Mutating a minibinder against a DUF4442 domain-containing protein

The target was a DUF4442 domain-containing protein from Burkholderiales, possibly a single domain of it, and the binder was a 94-residue miniprotein.

Target sequence: MIYEQIKKQAIETVPFAKFTGVVATEAGRGTGQARLAQRTEVSNHVGTVHAAALFALGEAASGIAMAGALAPMILAVRPVAADGRIQYLKPAKGTITASAQVKGEPDALVDELKQQGKTRFDVQVQLVDESKVVVAEMTVEWHARLKS

Starting design: SVRIKSLFLIPHKDEIYVWIFAESGQAVQAIVDEDGDIVGLIPLSDDVVADDEMRRLVKRIVRRARAIARAGTAEGVTVEREENVVRLTGLTVD

Folding the sequences together gives this model.
């Protein structure tokens, strides 16, 4: 039940996610998954999914995973994606699924956040096409700080 | 009275994290220690101030929510459970 709330807060209430068409599909403790259907608005000049749309998809999945890892405290956190690196490995066509996993133990990250008021960690992301071919890989570094 | 759209009781180690979403759109998180005291109160919406009045209100809300969770039911309140997390929908607190 809390992971459904996390998907809602991470994607459904975000205007940019509505604009790009990214949809949250899975959320768990330190894990997240999102999907982007290919349409004209997210395609490049050669008919594959635009590189920027793939980045947006991967970052969204990483945000879900980050929120899931911090679940007990996530609503009291100001999160920032401080760094993002993507490698585009193969042409991306059709619906693309991004699957993200937090590096590190979620309980330890929550403990650090409580003790220090902040924590930072990497999230690894794989983007696959409908044939499960890995079309891109991504790492996002998240910084989380407690609100007041 | 305050009408609560949704409230979550989320145990984590020796504390309970409480997410409170009012029908007004106001939202706040409380952290309750093992003795039942509020040890953290963090606004989740811009229109909430964590002052003494808000702390007293949240203390009443949390007390009522925990009583309903222990009872498993209350009139007009939907109680949902998954593992050790409890969600209450439709709570009203005077």

Every structure and effect on binding described here is a computational prediction, at best a reasonable guess, and none was measured.

The starting design faced the target with its strands. Binder Phe8, Ile10, Glu82, Val85 and Arg87 gathered around the target's N-terminus, at Met1, Ile2 and Gln5. Binder Tyr17, Phe21, Ile42 and Leu44 covered the largely nonpolar target loop from Pro72 to Ala76, and Trp19 spanned both regions. Binder His12 touched target Pro72 and Val110, while Lys13 and Glu15 formed salt bridges with Asp111 and Lys114 of a target helix.

Each trial mutated the working design, meaning the best binder so far, and was compared with it.

Trial 1. The mutations E15S, W19Y and E83D were predicted to stabilize the complex. In the binder's second strand, Trp19 had rested against target Ile2, Gln5, Ile74 and Leu75. Tyr19 instead hydrogen-bonded to the target backbone from Ala71 to Leu75, with its ring against Pro72, Met73 and Leu75. Loops often leave backbone groups unpaired, which may suit a hydroxyl held on a rigid ring. Ser15 gave up the salt bridge to target Lys114, and loop position 83 made no lasting contact before or after. Nearby, binder His12 gained a hydrogen bond to target Asp111, and Gln29 one to the backbone of target Pro72. The tyrosine seemed the likeliest source of the gain, though it was not tested alone here. All three mutations entered the working design.

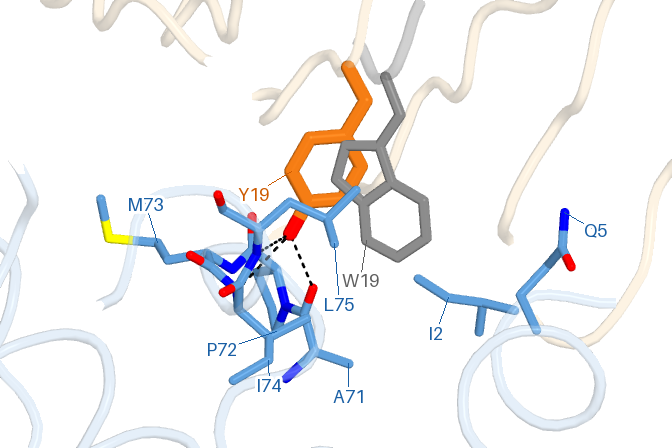
W19Y beside target Ile2, Gln5 and Ala71 to Leu75, with the old side chain gray, the new one orange and target residues blue. The close-ups each come from a single predicted structure, whose polar contacts are dashed; only those that persist from model to model count as bonds in the text.

Trial 2. With F8M, K13E and E82Q, the design scored far below the working design, and they were dropped. The variant could not be placed reliably on the target. Binder Lys13, in a loop, had paired with target Asp111, and a glutamate there would be expected to repel it. Binder Phe8 and Glu82 had both touched target Met1, so disturbing that site may also have contributed.

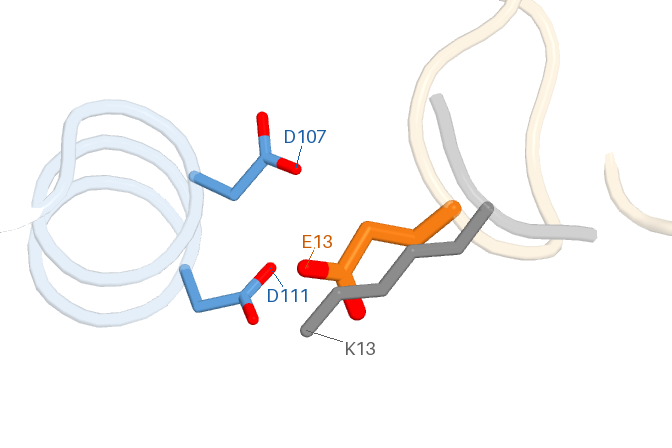
K13E near target Asp107 and Asp111, with the variant overlaid on the earlier design's pose.

Trial 3. Y19R, made alone, was predicted to be strongly deleterious and was not kept. The binding pose became uncertain, showing how much the model depended on this binder position. Arginine can donate hydrogen bonds, but it is long, flexible and charged. It probably could not reproduce the way tyrosine combined backbone bonding with a flat surface against target Pro72, Met73 and Leu75.

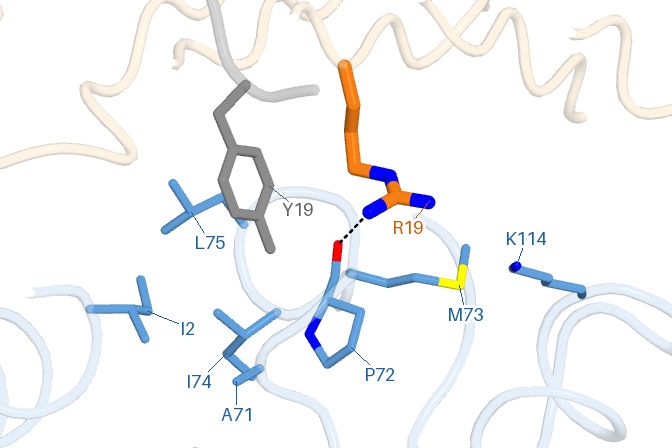
Y19R with target Ile2, Ala71 to Leu75, and Lys114.

Trial 4. The modelled interface deteriorated sharply with I31F, L44F and D83E, which were discarded. No dependable pose remained to inspect. Binder Ile31, in the third strand, had lain against target Lys114, and loop residue Leu44 against target Leu75 and Ala76. Larger rings may have crowded these sites, although the blame could not be divided. Binder position 83 had been clear of the target.

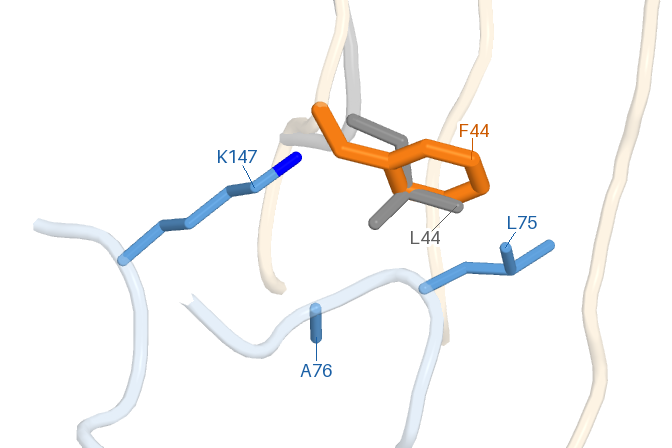
L44F near target Leu75, Ala76 and Lys147, superimposed on the earlier design's pose.

Trial 5. Combining Y19R, F21M and D83E was predicted to be very harmful, leaving the working design unchanged. The binder's placement was again unresolved. Y19R had already done this by itself, so little could be learned about D83E, or about replacing the Phe21 ring, which had touched target Leu75, with a flexible methionine.

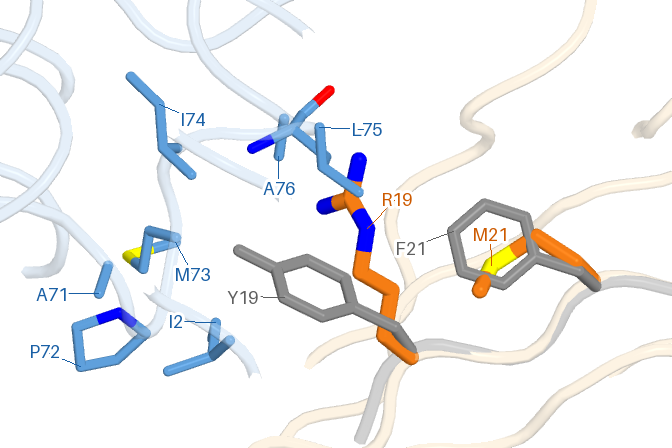
Y19R and F21M beside target Ile2 and Ala71 to Ala76, shown on the earlier design's pose.

Trial 6. Y19W, L44Y and D83I were predicted to destabilize the complex and were set aside. Binder Trp19 reached target Ile2, Gln5, Ile6, Ile74 and Leu75, but lacked the tyrosine's backbone hydrogen bonds. Binder Tyr44 kept target Leu75, lost Ala76 and hydrogen-bonded to Gln9, while Ile83 stayed off the target. Binder His12 also lost contact with target Asp107 and Val110. The added contacts with the target's N-terminal region apparently did not make up for these losses.

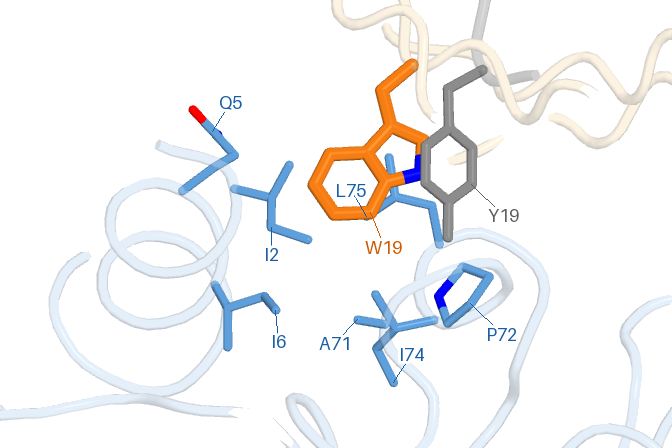
Y19W among target Ile2, Gln5, Ile6, Ala71, Pro72, Ile74 and Leu75.

Trial 7. A variant carrying F8Y, Y19W and G40P scored far below the working design and was rejected. Binder Tyr8 touched target Met1 just as Phe8 had. Trp19 met target Ile2, Ile74 and Leu75, but its backbone bonding was confined to Pro72, and binder Gln29 lost its own bond to that residue. Position 40 made no lasting target contact, yet proline lacks the backbone NH used in strand pairing and may have strained the binder's fourth strand. The contacts alone did not explain the size of the drop.

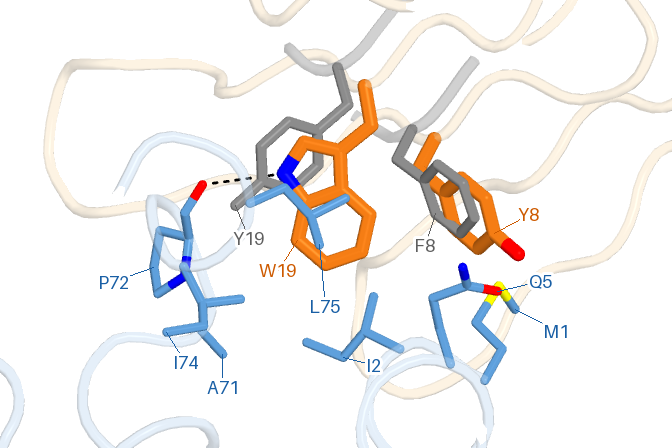
Y19W and F8Y with target Met1, Ile2, Gln5, Ala71, Pro72, Ile74 and Leu75.

Trial 8. F21M, E82V and V85E together were predicted to be highly deleterious, and none was retained. The model found no convincing arrangement of the pair. A valine side chain could not replace the hydrogen bond from binder Glu82 to the backbone of target Met1, and Glu85 put a charge where valine had met that methionine. Either change, or losing the Phe21 ring from target Leu75, could have mattered.

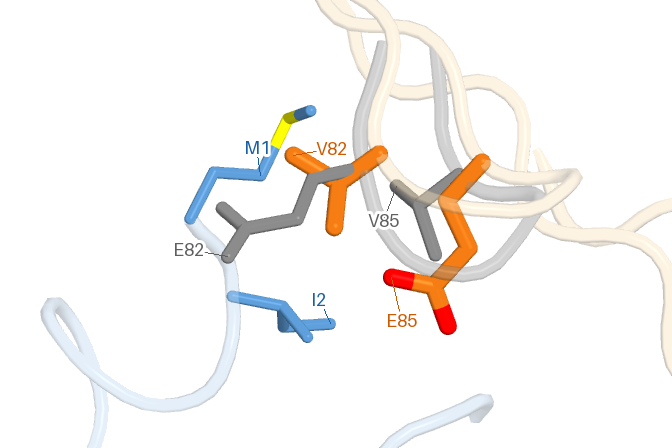
V85E and E82V near target Met1 and Ile2, overlaid on the earlier design's pose.

Trial 9. The mutations Y17V, I42Y and E82L were predicted to destabilize the complex severely and went no further. The pose was too uncertain to read contacts from. Binder Tyr17 had covered target Pro72 and Met73, which the shorter valine might not reach. Tyr42 added bulk where isoleucine had met target Ala76, and Leu82 removed the polar group that had bonded to target Met1. These explanations could not be separated.

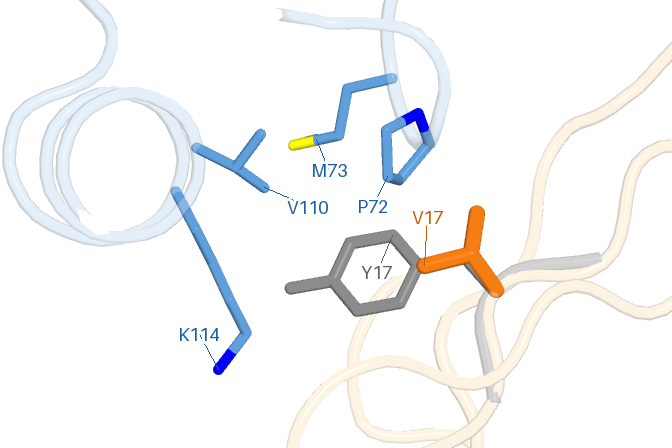
Y17V near target Pro72, Met73, Val110 and Lys114, placed on the earlier design's pose.

Trial 10. After F21W, I31L and E80M, the modelled interface deteriorated greatly, so the working design stood. The variant had no trustworthy pose. Tryptophan may have been too large for the site where binder Phe21 met target Leu75. Leucine branches differently from isoleucine and favors strands less, which could have mattered opposite target Lys114. Binder Glu80 had only grazed target Met1.

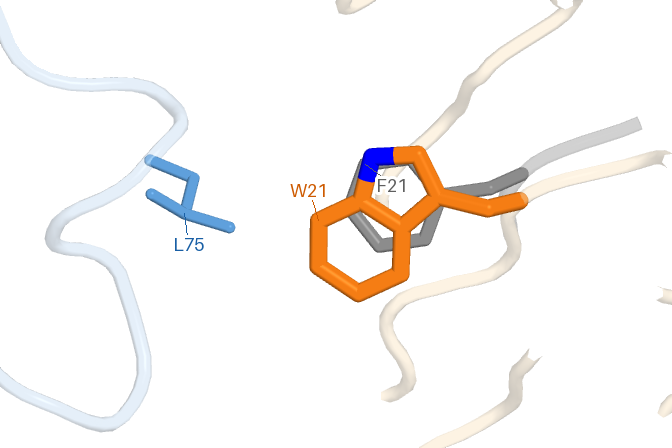
F21W next to target Leu75.

Trial 11. Y19F, R81E and E82L were predicted to be very harmful and were not adopted. Again the binder could not be positioned with confidence. Phe19 kept the ring but lacked the hydroxyl, consistent with a need for hydrogen bonds to the target loop. This was not a clean test, however: E82L also removed the bond to target Met1, and R81E reversed a charge at the edge of that site.

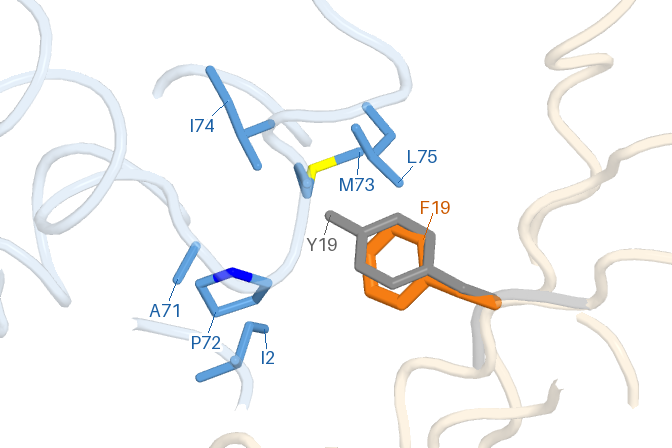
Y19F with target Ile2 and Ala71 to Leu75, superimposed on the earlier design's pose.

Trial 12. K13R, made alone, was predicted to be beneficial. Binder Arg13 preserved the salt bridge to target Asp111 and also lay against that residue. Arginine's broad, flat guanidinium group probably engaged the aspartate more fully than lysine's amine had. The mutation joined the working design.

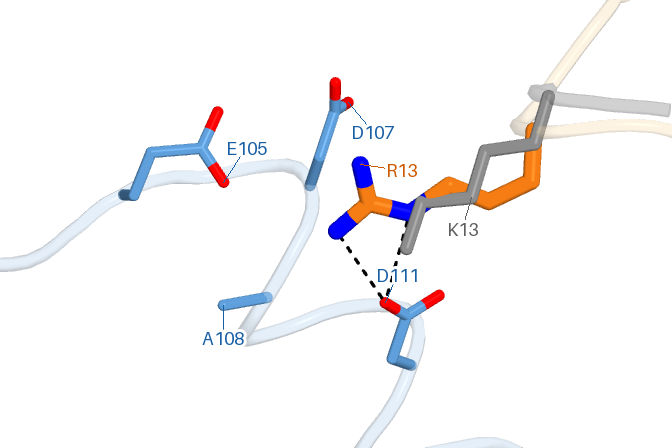
K13R beside target Glu105, Asp107, Ala108 and Asp111.

Trial 13. With Q29F, V39E and R87E, the modelled interface improved. In the binder's third strand, Phe29 traded glutamine's hydrogen bond to the backbone of target Pro72 for nonpolar contact with Met73 and Ala76. In the fourth strand, where Val39 had made no lasting contact, Glu39 formed a salt bridge with target Lys114, which had lost its earlier partner in trial 1. Binder Glu87 touched target Met1 as arginine had, and Ile42 gained contact with target Lys147. All three mutations were carried forward.

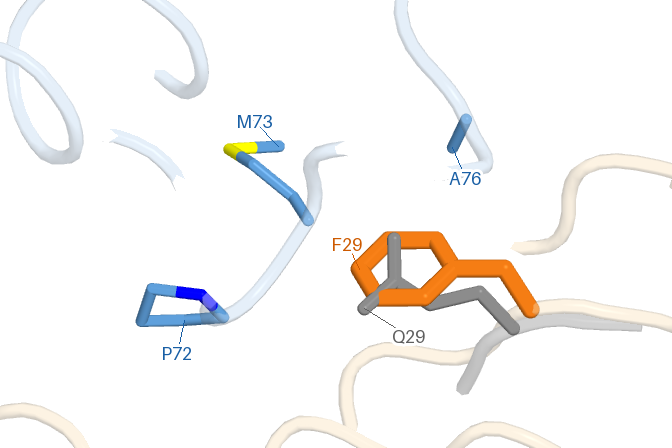
Q29F with target Pro72, Met73 and Ala76.

Trial 14. R13F, E39I and R81G scored far below the working design and were abandoned. No reliable pose emerged. The nonpolar replacements at binder positions 13 and 39 could not form the salt bridges to target Asp111 and Lys114, a plausible cause. Glycine at 81, a position that had only brushed target Met1, may also have loosened the binder's fifth strand.

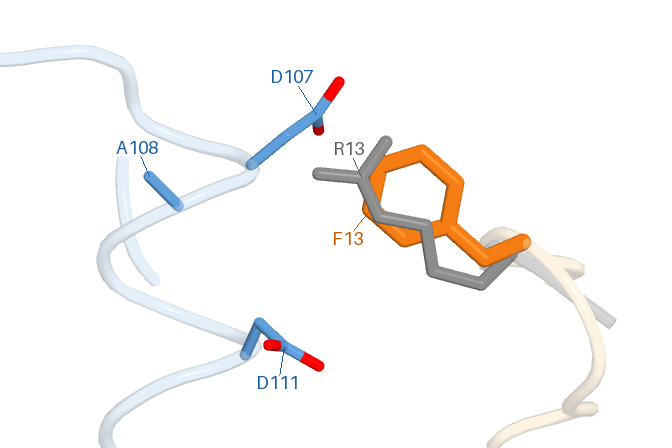
R13F near target Asp107, Ala108 and Asp111.

Trial 15. The single reversion E87R was predicted to be neutral, and the working design kept Glu87. Either side chain touched target Met1 from the binder's sixth strand, so charge seemed to matter little there. This suggested that the gain in trial 13 came from Q29F, V39E or both.

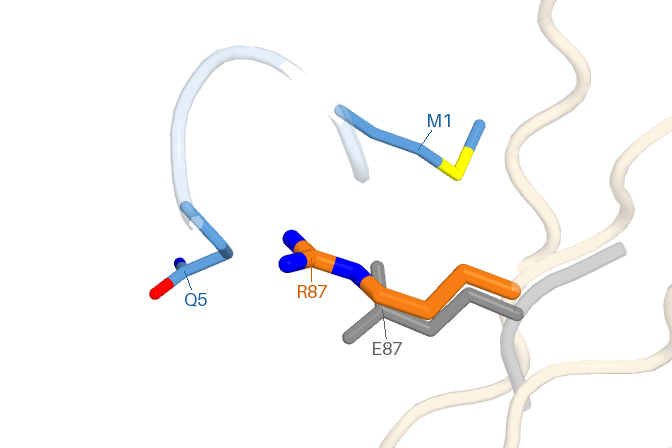
E87R beside target Met1 and Gln5.

The best design overall was the one from trial 13, carrying K13R, E15S, W19Y, Q29F, V39E, E83D and R87E. It scored far above the starting design, and its interface was predicted with confidence.

Final design: SVRIKSLFLIPHRDSIYVYIFAESGQAVFAIVDEDGDIEGLIPLSDDVVADDEMRRLVKRIVRRARAIARAGTAEGVTVEREDNVVELTGLTVD

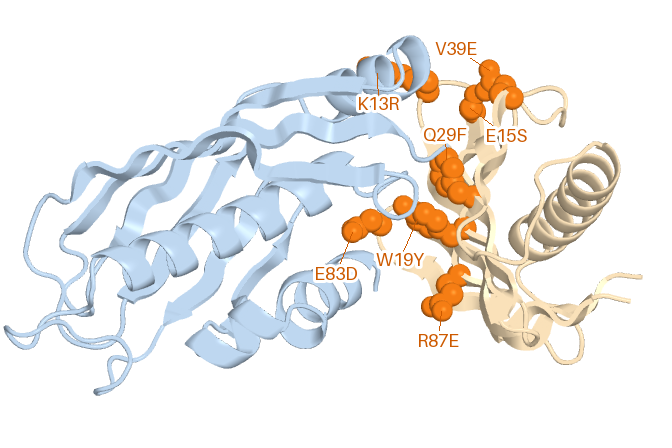
The whole final complex, with the target pale blue, the binder pale orange and side chains that differ from the start as orange spheres.

The predictions favored a binder centered on the target loop from Ala71 to Ala76. Tyrosine at binder position 19 suited it best, offering a hydroxyl for the backbone and a ring for the side chains. Arginine there was strongly disfavored, and variants with tryptophan or phenylalanine also scored lower, though those carried other mutations. Binder Tyr17, Phe21, Phe29, Ile42 and Leu44 supplied the surrounding aromatic and aliphatic cover.

Along the target helix, the predictions favored complementary charges: arginine at binder position 13 for Asp111 and glutamate at 39 for Lys114, supported by His12 and Ile31. At target Met1, they favored keeping binder Glu82 for its backbone hydrogen bond, with nonpolar Phe8 and Val85 alongside, while position 87 accepted either charge. On the weaker evidence of combined mutations, the changes to avoid were acidic or nonpolar residues at 13, replacing Glu82, reshaping the side chains at 17, 21, 31, 42 and 44, and introducing proline or glycine into the binder's strands.